Fitting a helical minibinder to the strands of a single-stranded DNA-binding protein

A surface made of beta strands poses an awkward chemical problem. Greasy side chains lie beside charged ones and exposed backbone, and a partner has to cover the first without burying the others unpaired. The target here was such a surface, on a single-stranded DNA-binding protein from Bacteroidota. All the structures and binding effects described come from computation, and none was measured.

The target sequence: MNIIGRVTKDAEVRTLSNSKQVVNFSVAINDSYRNKAGERIEQTTYFDCAYWITPKVAEILTKGSIVELTGRVSARAWTGSNGETHAGLNFNTSQIKLHGGGKKSQMAQASTGNKNDKTAEDLPF

The starting binder, 89 residues long: SSSSSSSEEVIRELNIEAREFMRRFDRIEKKAKKGNPKKAKKERDKVFKDFKRFVKRAKKKKDKETPALLLAMQVLMRVVARQIFAPAQ

The predicted pose of the binder on its target:
Amino acid sequence: MNIIGRVTKDAEVRTLSNSKQVVNFSVAINDSYRNKAGERIEQTTYFDCAYWITPKVAEILTKGSIVELTGRVSARAWTGSNGETHAGLNFNTSQIKLHGGGKKSQMAQASTGNKNDKTAEDLPF
Amino acid sequence: SSSSSSSEEVIRELNIEAREFMRRFDRIEKKAKKGNPKKAKKERDKVFKDFKRFVKRAKKKKDKETPALLLAMQVLMRVVARQIFAPAQ
């Protein structure tokens, strides 16, 4: 499954008890669609993302980066510190392509140099 | 104490159900790329129907754990539907 979105804060590298490293980051997806009544609906969806392959990717996963993620999506619930039940969307990331914003990459030139600049929207999602 | 154990089991079962729905969509997406798009569409529509039935049953539950995950799953299913509904390439 592929998602395209904006990184909401700088990625974090965590080292686990078995010495494995994970890059944790959050991605926001803004989209619009027409409902059955023909109305345009806008929504923002947040994903809590993990990337296990190399911690070096955290250097390009900075706030405002536009990324395309390939991986698996899920929803999970958990109990918070106050005993409250929380739920959220998770993305187990297998591939990352940088499209623009934040730290530069080869994909940023292909995305940001496209014909998108005719509209004054913040991000391409 | 007993509430604490019941809550943990409810969360575990909910996470299993959520994972099962997502596995079905992943399997359908793979089949659509390899095979008959009309058959994949029928299977997708059945999963959405089953999810709607799950939502109806879940709304009748009186525990506090189910509503939180249900909301997250409903958002996720809308995102998945938009991606699957998009034209195949």

In the starting model, the binder's first and third helices lay against the strands, with its I11, N15 and L69 gathered around the target's A75 to T79. Each design was built on, and compared with, the best one so far, called the reference.

The first design, I11L/V75Y, seemed in the prediction to bind less strongly than the reference. The binder's I11, in helix 1, had rested on the target's A77, W78 and T79, and its V75, in helix 3, on T45. The variant could not be placed reliably, so either the reshaped branch of leucine or the bulk of tyrosine may have been responsible.

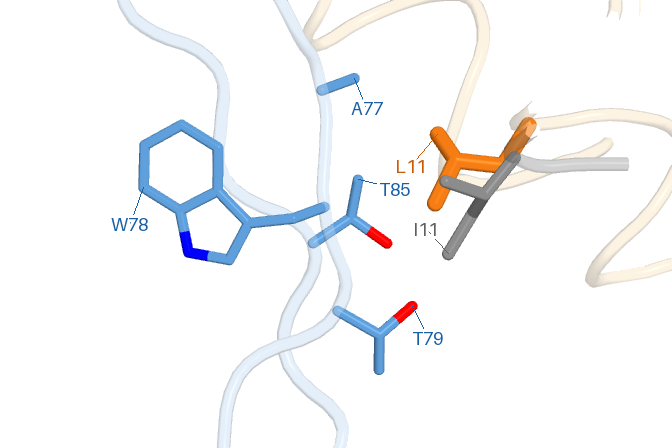
I11L beside the target's A77, W78, T79 and T85, with the old side chain gray, the new one orange and target residues blue. Each close-up shows one of several predicted models, with close polar atoms joined by dashes; the text goes by what most predictions agree on, which may be fewer bonds.

For N15F/L69V, predicted affinity was far lower. The binder's N15 had lain against the target's R76 and hydrogen-bonded to the backbone of A77, while L69 in helix 3 covered A75 to A77 and A87. Phenylalanine cannot make that bond and valine has less reach, both plausible costs, though no dependable pose emerged.

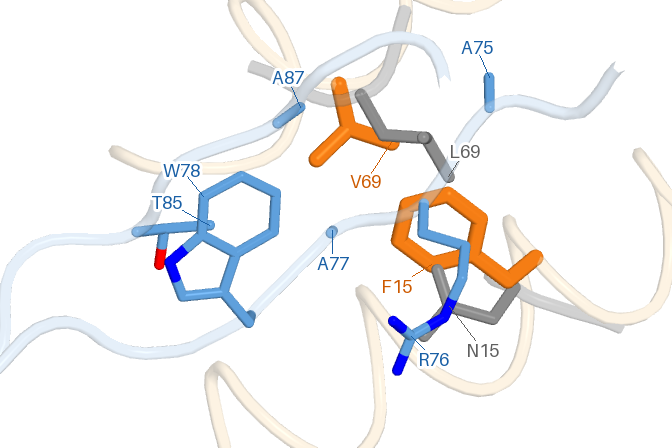
N15F/L69V laid onto the earlier pose, near the target's A75 to W78, T85 and A87.

V75H/Q83K was computed to be roughly binding-neutral. Histidine kept valine's contact with the target's T45, reached Q43, and hydrogen-bonded to T45 and the backbone of T44. In the loop after helix 3, lysine gave up glutamine's contact with the target's M1 but still bonded to N2. Position 75 could evidently house a polar group, yet the starting design remained the reference.

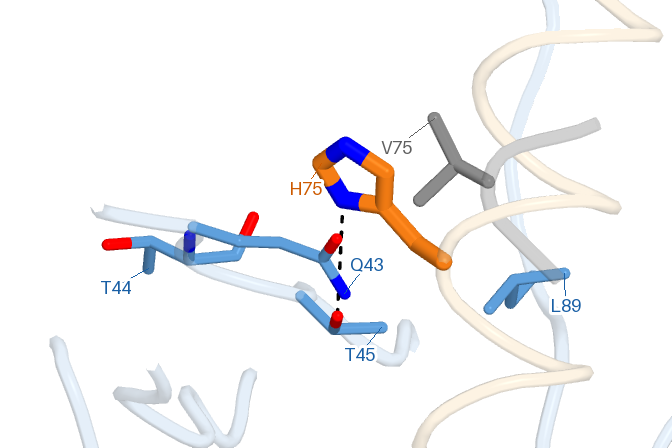
V75H with the target's Q43, T44, T45 and L89.

With E29L/K64I, the modelled binder held the target less firmly. E29 in helix 1 had only grazed the target's M1, and K64 in helix 3 its T85. Such faint contacts do not explain the loss, and the variant's placement was uncertain.

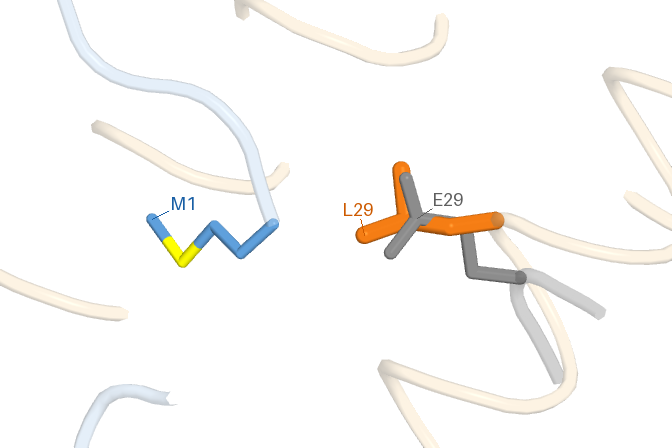
E29L near the target's M1.

The N15K/E65M variant appeared to bind far less strongly, with no trustworthy pose in the prediction. Lysine replaced the amide that bonded to the target's A77 backbone and put a positive charge near R76. Methionine replaced a helix 3 glutamate resting on the target's T85. Either could have hurt.

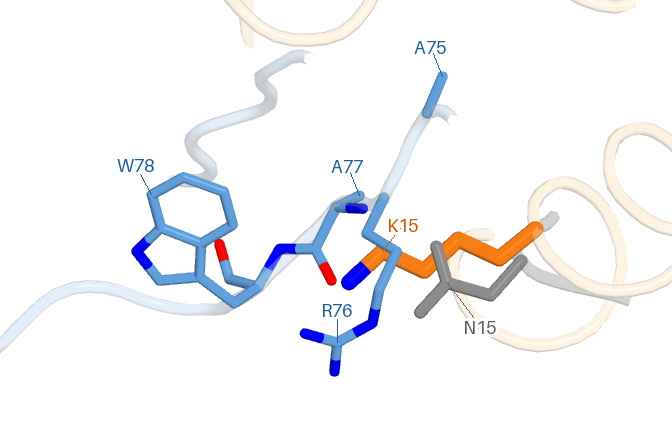
N15K laid onto the earlier pose, beside the target's A75 to W78.

E29K had about the same predicted affinity as the reference and was not kept. The lysine found no lasting partner and the binder shifted, its N15 trading the target's A77 backbone for that of A75 and its I11 leaving W78. At this stage, the charge at position 29 apparently mattered little.

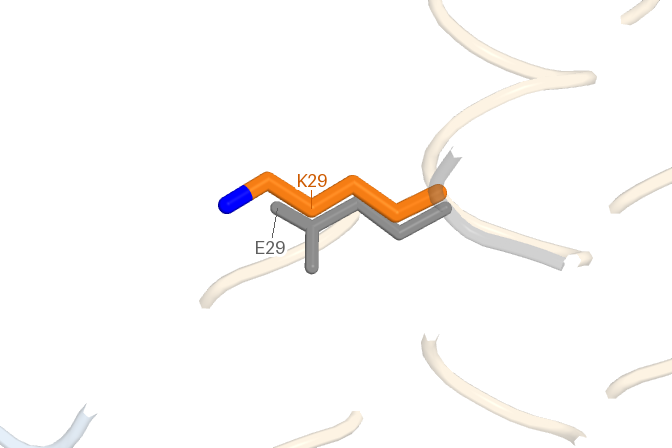
E29K, with the old binder laid onto the new pose and no target residue close enough to draw.

I11V/K64R/Q83R was also about neutral in the model. Valine held the target's A77 and W78 but lost T79, and R64 had no steady partner. R83 stayed on the target's M1 and exchanged the hydrogen bond to N2 for a salt bridge with D31. Gains and losses may have cancelled, and the reference stayed.

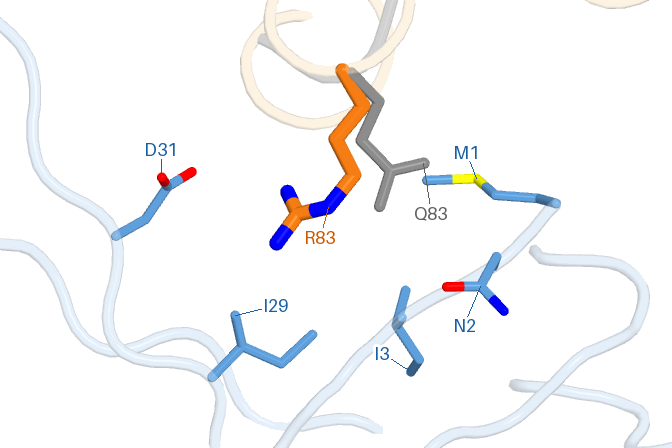
Q83R among the target's M1, N2, I3, I29 and D31.

With E65M alone, the binder was predicted to hold on less firmly, and its pose was unresolved. This isolated a cost to replacing the glutamate beside the target's T85, perhaps because that spot suits a polar group. The drop was smaller than for N15K/E65M, suggesting that lysine 15 had added harm of its own.

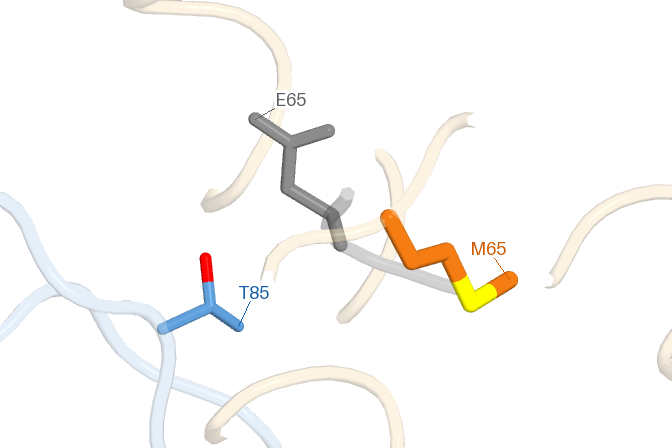
E65M laid onto the earlier pose, next to the target's T85.

K64L/E65S/L69M seemed, by computation, to bind about as strongly as the reference and was set aside. Serine still touched the target's T85, so a negative charge at 65 was not essential in this combination. Methionine covered the same A75 to A77 and A87 patch as leucine, as a long, flexible hydrophobe might, while L64 made no lasting contact.

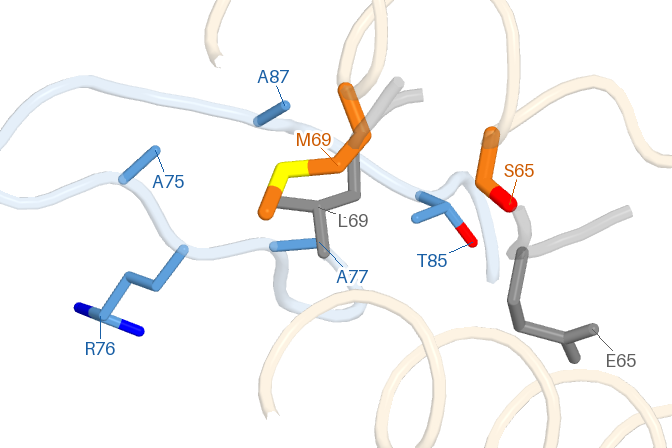
L69M and E65S against the target's A75, R76, A77, T85 and A87.

Predicted affinity for L76F/R78G/R82W, all in helix 3, was far lower, and the complex could not be modelled with confidence. The binder's L76 had nestled among the target's F47, V73, S74, A75 and L89, its R78 had brushed Y33 and Q43, and its R82 had paired with D31. A crowding ring, a helix-loosening glycine and a lost salt bridge were all possible causes.

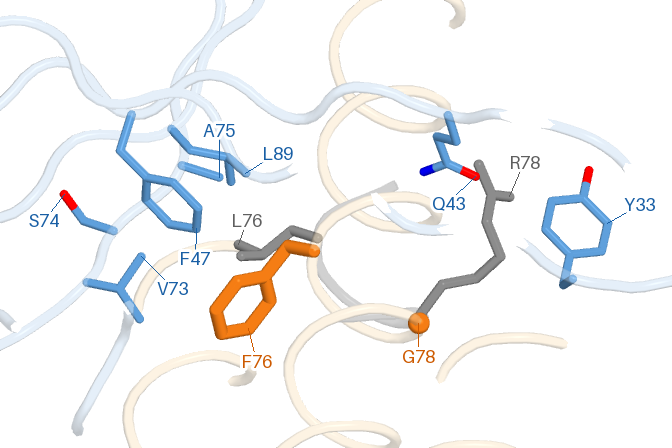
L76F and R78G with the target's Y33, Q43, F47, V73, S74, A75 and L89.

V75Q was a predicted gain for binding and became the reference. Where valine had touched the target's T45, glutamine reached Q43, and a longer, polar side chain may suit that polar neighborhood. The binder's A18 also met the target's A75, while L76 left S74. Those changes had accompanied the neutral V75H/Q83K too, so the contacts explain the gain only in part.

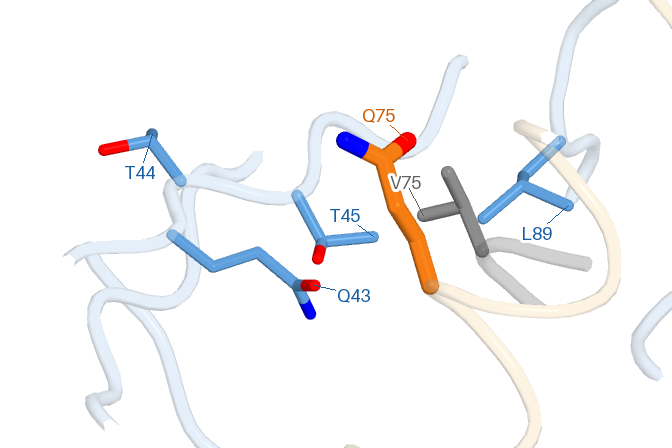
V75Q beside the target's Q43, T44, T45 and L89.

With N15F added by itself, the computed hold on the target weakened. The ring made no steady contact, so both the bond to the target's A77 backbone and the packing on R76 vanished. The binder's I11 also came away from A77 and W78. Asparagine probably helps fix this end of helix 1 against the strand.

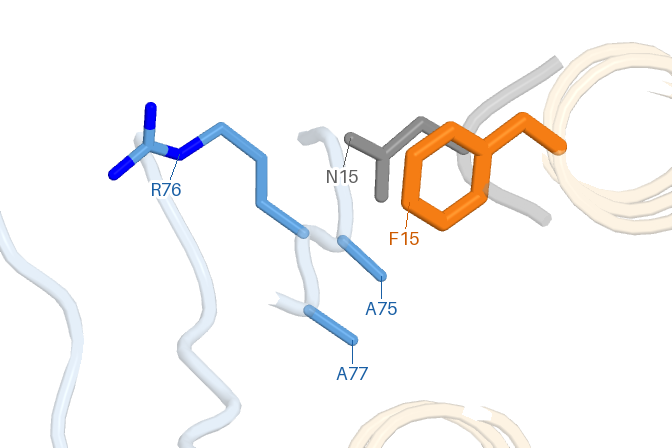
N15F near the target's A75, R76 and A77.

The M22Q/V80E/Q83N variant looked far stronger in the prediction and took over as the reference. In helix 1, position 22 moved from the target's V73 to S74, a fitting neighbor for an amide. E80 in helix 3 kept valine's contact with the target's M1, and N83 settled on M1 where glutamine had by then only skimmed N2 to I4. The binder's V79 joined them and its A72 reached the target's G88, although L76 lost F47. An acid near the target's R72 and amino terminus makes chemical sense, but no substitution was tested alone.

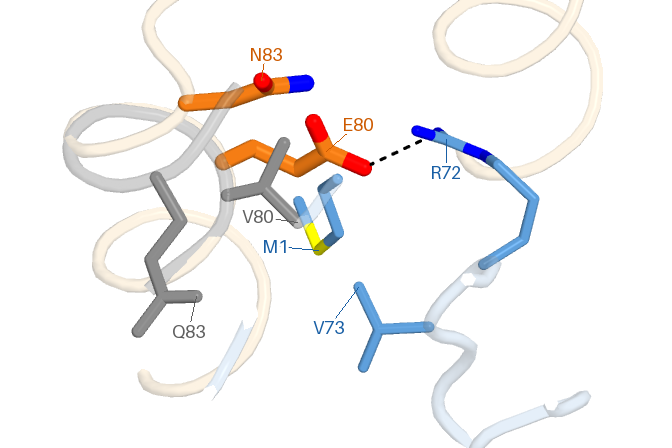
Q83N and V80E near the target's M1, R72 and V73, with the old binder laid onto the new pose.

For D26E/E65L, expected affinity fell far below the reference. Position 26 in helix 1 swapped a glancing contact with the target's R72 for one with M1. Leucine 65 touched A77 and W78 as well as T85, but the pose shifted, pulling the binder's I11 off W78 and T79 and moving N15's bond to the target's A75. The leucine may have intruded on helix 1's patch, though D26E could share the blame.

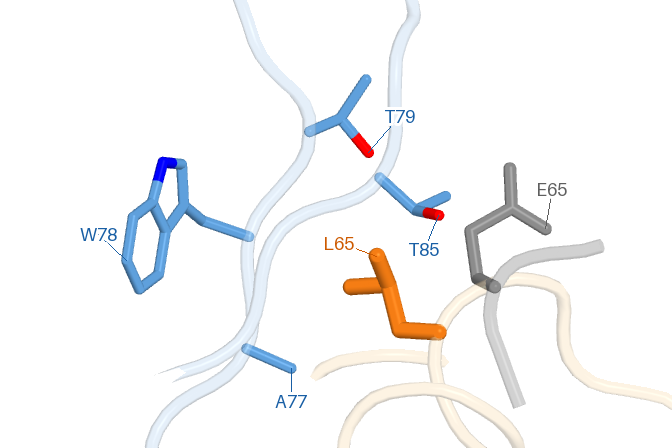
E65L with the target's A77, W78, T79 and T85.

Q74K/F85L was a gain for modelled binding and was carried forward. Neither position, one in helix 3 and one in the loop beyond, touched the target steadily before or after. The binder's R82 acquired a hydrogen bond to the backbone of the target's S32, so the benefit may have been indirect, but the contacts do not reveal how it arose.

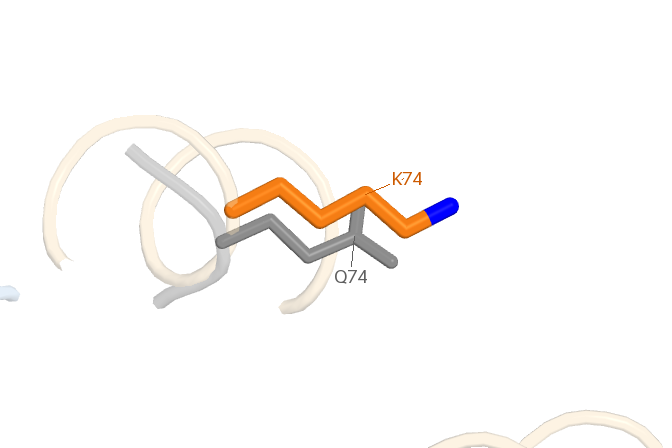
Q74K, with no target residue close enough to draw.

With E29A/A68M, the predicted grip was far weaker. By now the binder's E29 lay against the target's M1, hydrogen-bonded to its backbone and formed a salt bridge with R72, all of which alanine lost. Methionine 68 in helix 3 packed against the target's T85 and H86, where alanine had hardly reached the surface, while the binder's E80 left M1 and L76 left S74. Unlike the earlier E29K, this substitution removed a well-engaged glutamate, a likely cost, although the added bulk at 68 may also have contributed.

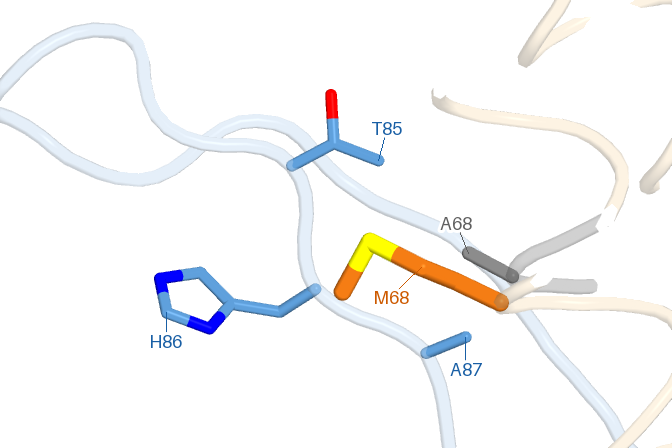
A68M against the target's T85, H86 and A87.

N15F/A58F/K59N appeared in the model to bind far less strongly and had no reliable pose. Phenylalanine again removed the amide that bonded to the target's A77 backbone. A58 and K59, in helix 2, had no steady hold on the target, so any further harm from changing them may have come through the binder's own fold.

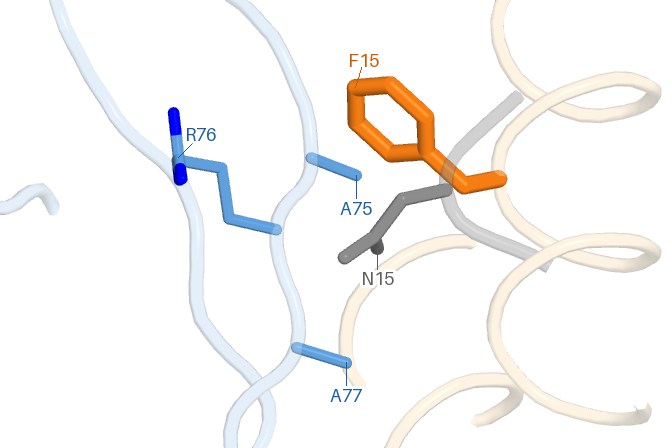
N15F beside the target's A75, R76 and A77.

The best design overall was therefore the one carrying M22Q/Q74K/V75Q/V80E/Q83N/F85L. It had a confidently modelled interface and was predicted to bind far more strongly than the start.

Its sequence: SSSSSSSEEVIRELNIEAREFQRRFDRIEKKAKKGNPKKAKKERDKVFKDFKRFVKRAKKKKDKETPALLLAMKQLMRVEARNILAPAQ

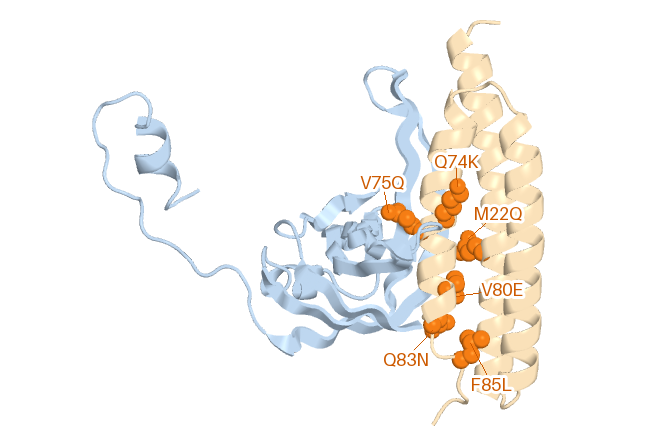
The whole final complex, with the target pale blue, the binder pale orange and side chains that differ from the start as orange spheres.

For this target, the predictions favor a hydrophobic strip held in place by polar contacts. The binder's I11 covered the target's A77 to T79, L69 covered A75 to A77, and L76 sat on V73 and S74, with a small A72 over A87 and G88, and V79 on M1 and F47. Aliphatic side chains suited these spots, and valine at 11 and methionine at 69 were tolerated in combinations. Position 15 favored asparagine, able to bond to the strand's backbone, and position 65 a polar residue such as glutamate or serine.

Around the target's M1 and R72, the predictions favor acids, with the binder's D26, E29 and E80 all forming salt bridges to that arginine in the final model. The binder's R82 supplied the opposite charge for the target's D31. Amides at 22, 75 and 83 completed the surface against the target's S74, L89 and M1, though only Q75 earned its place in isolation. The models argue against phenylalanine or lysine at 15, large hydrophobes at 65, and probably the removal of E29 once it is paired. Extra greasy contact was a poor guide to improvement when established contacts were lost along the way.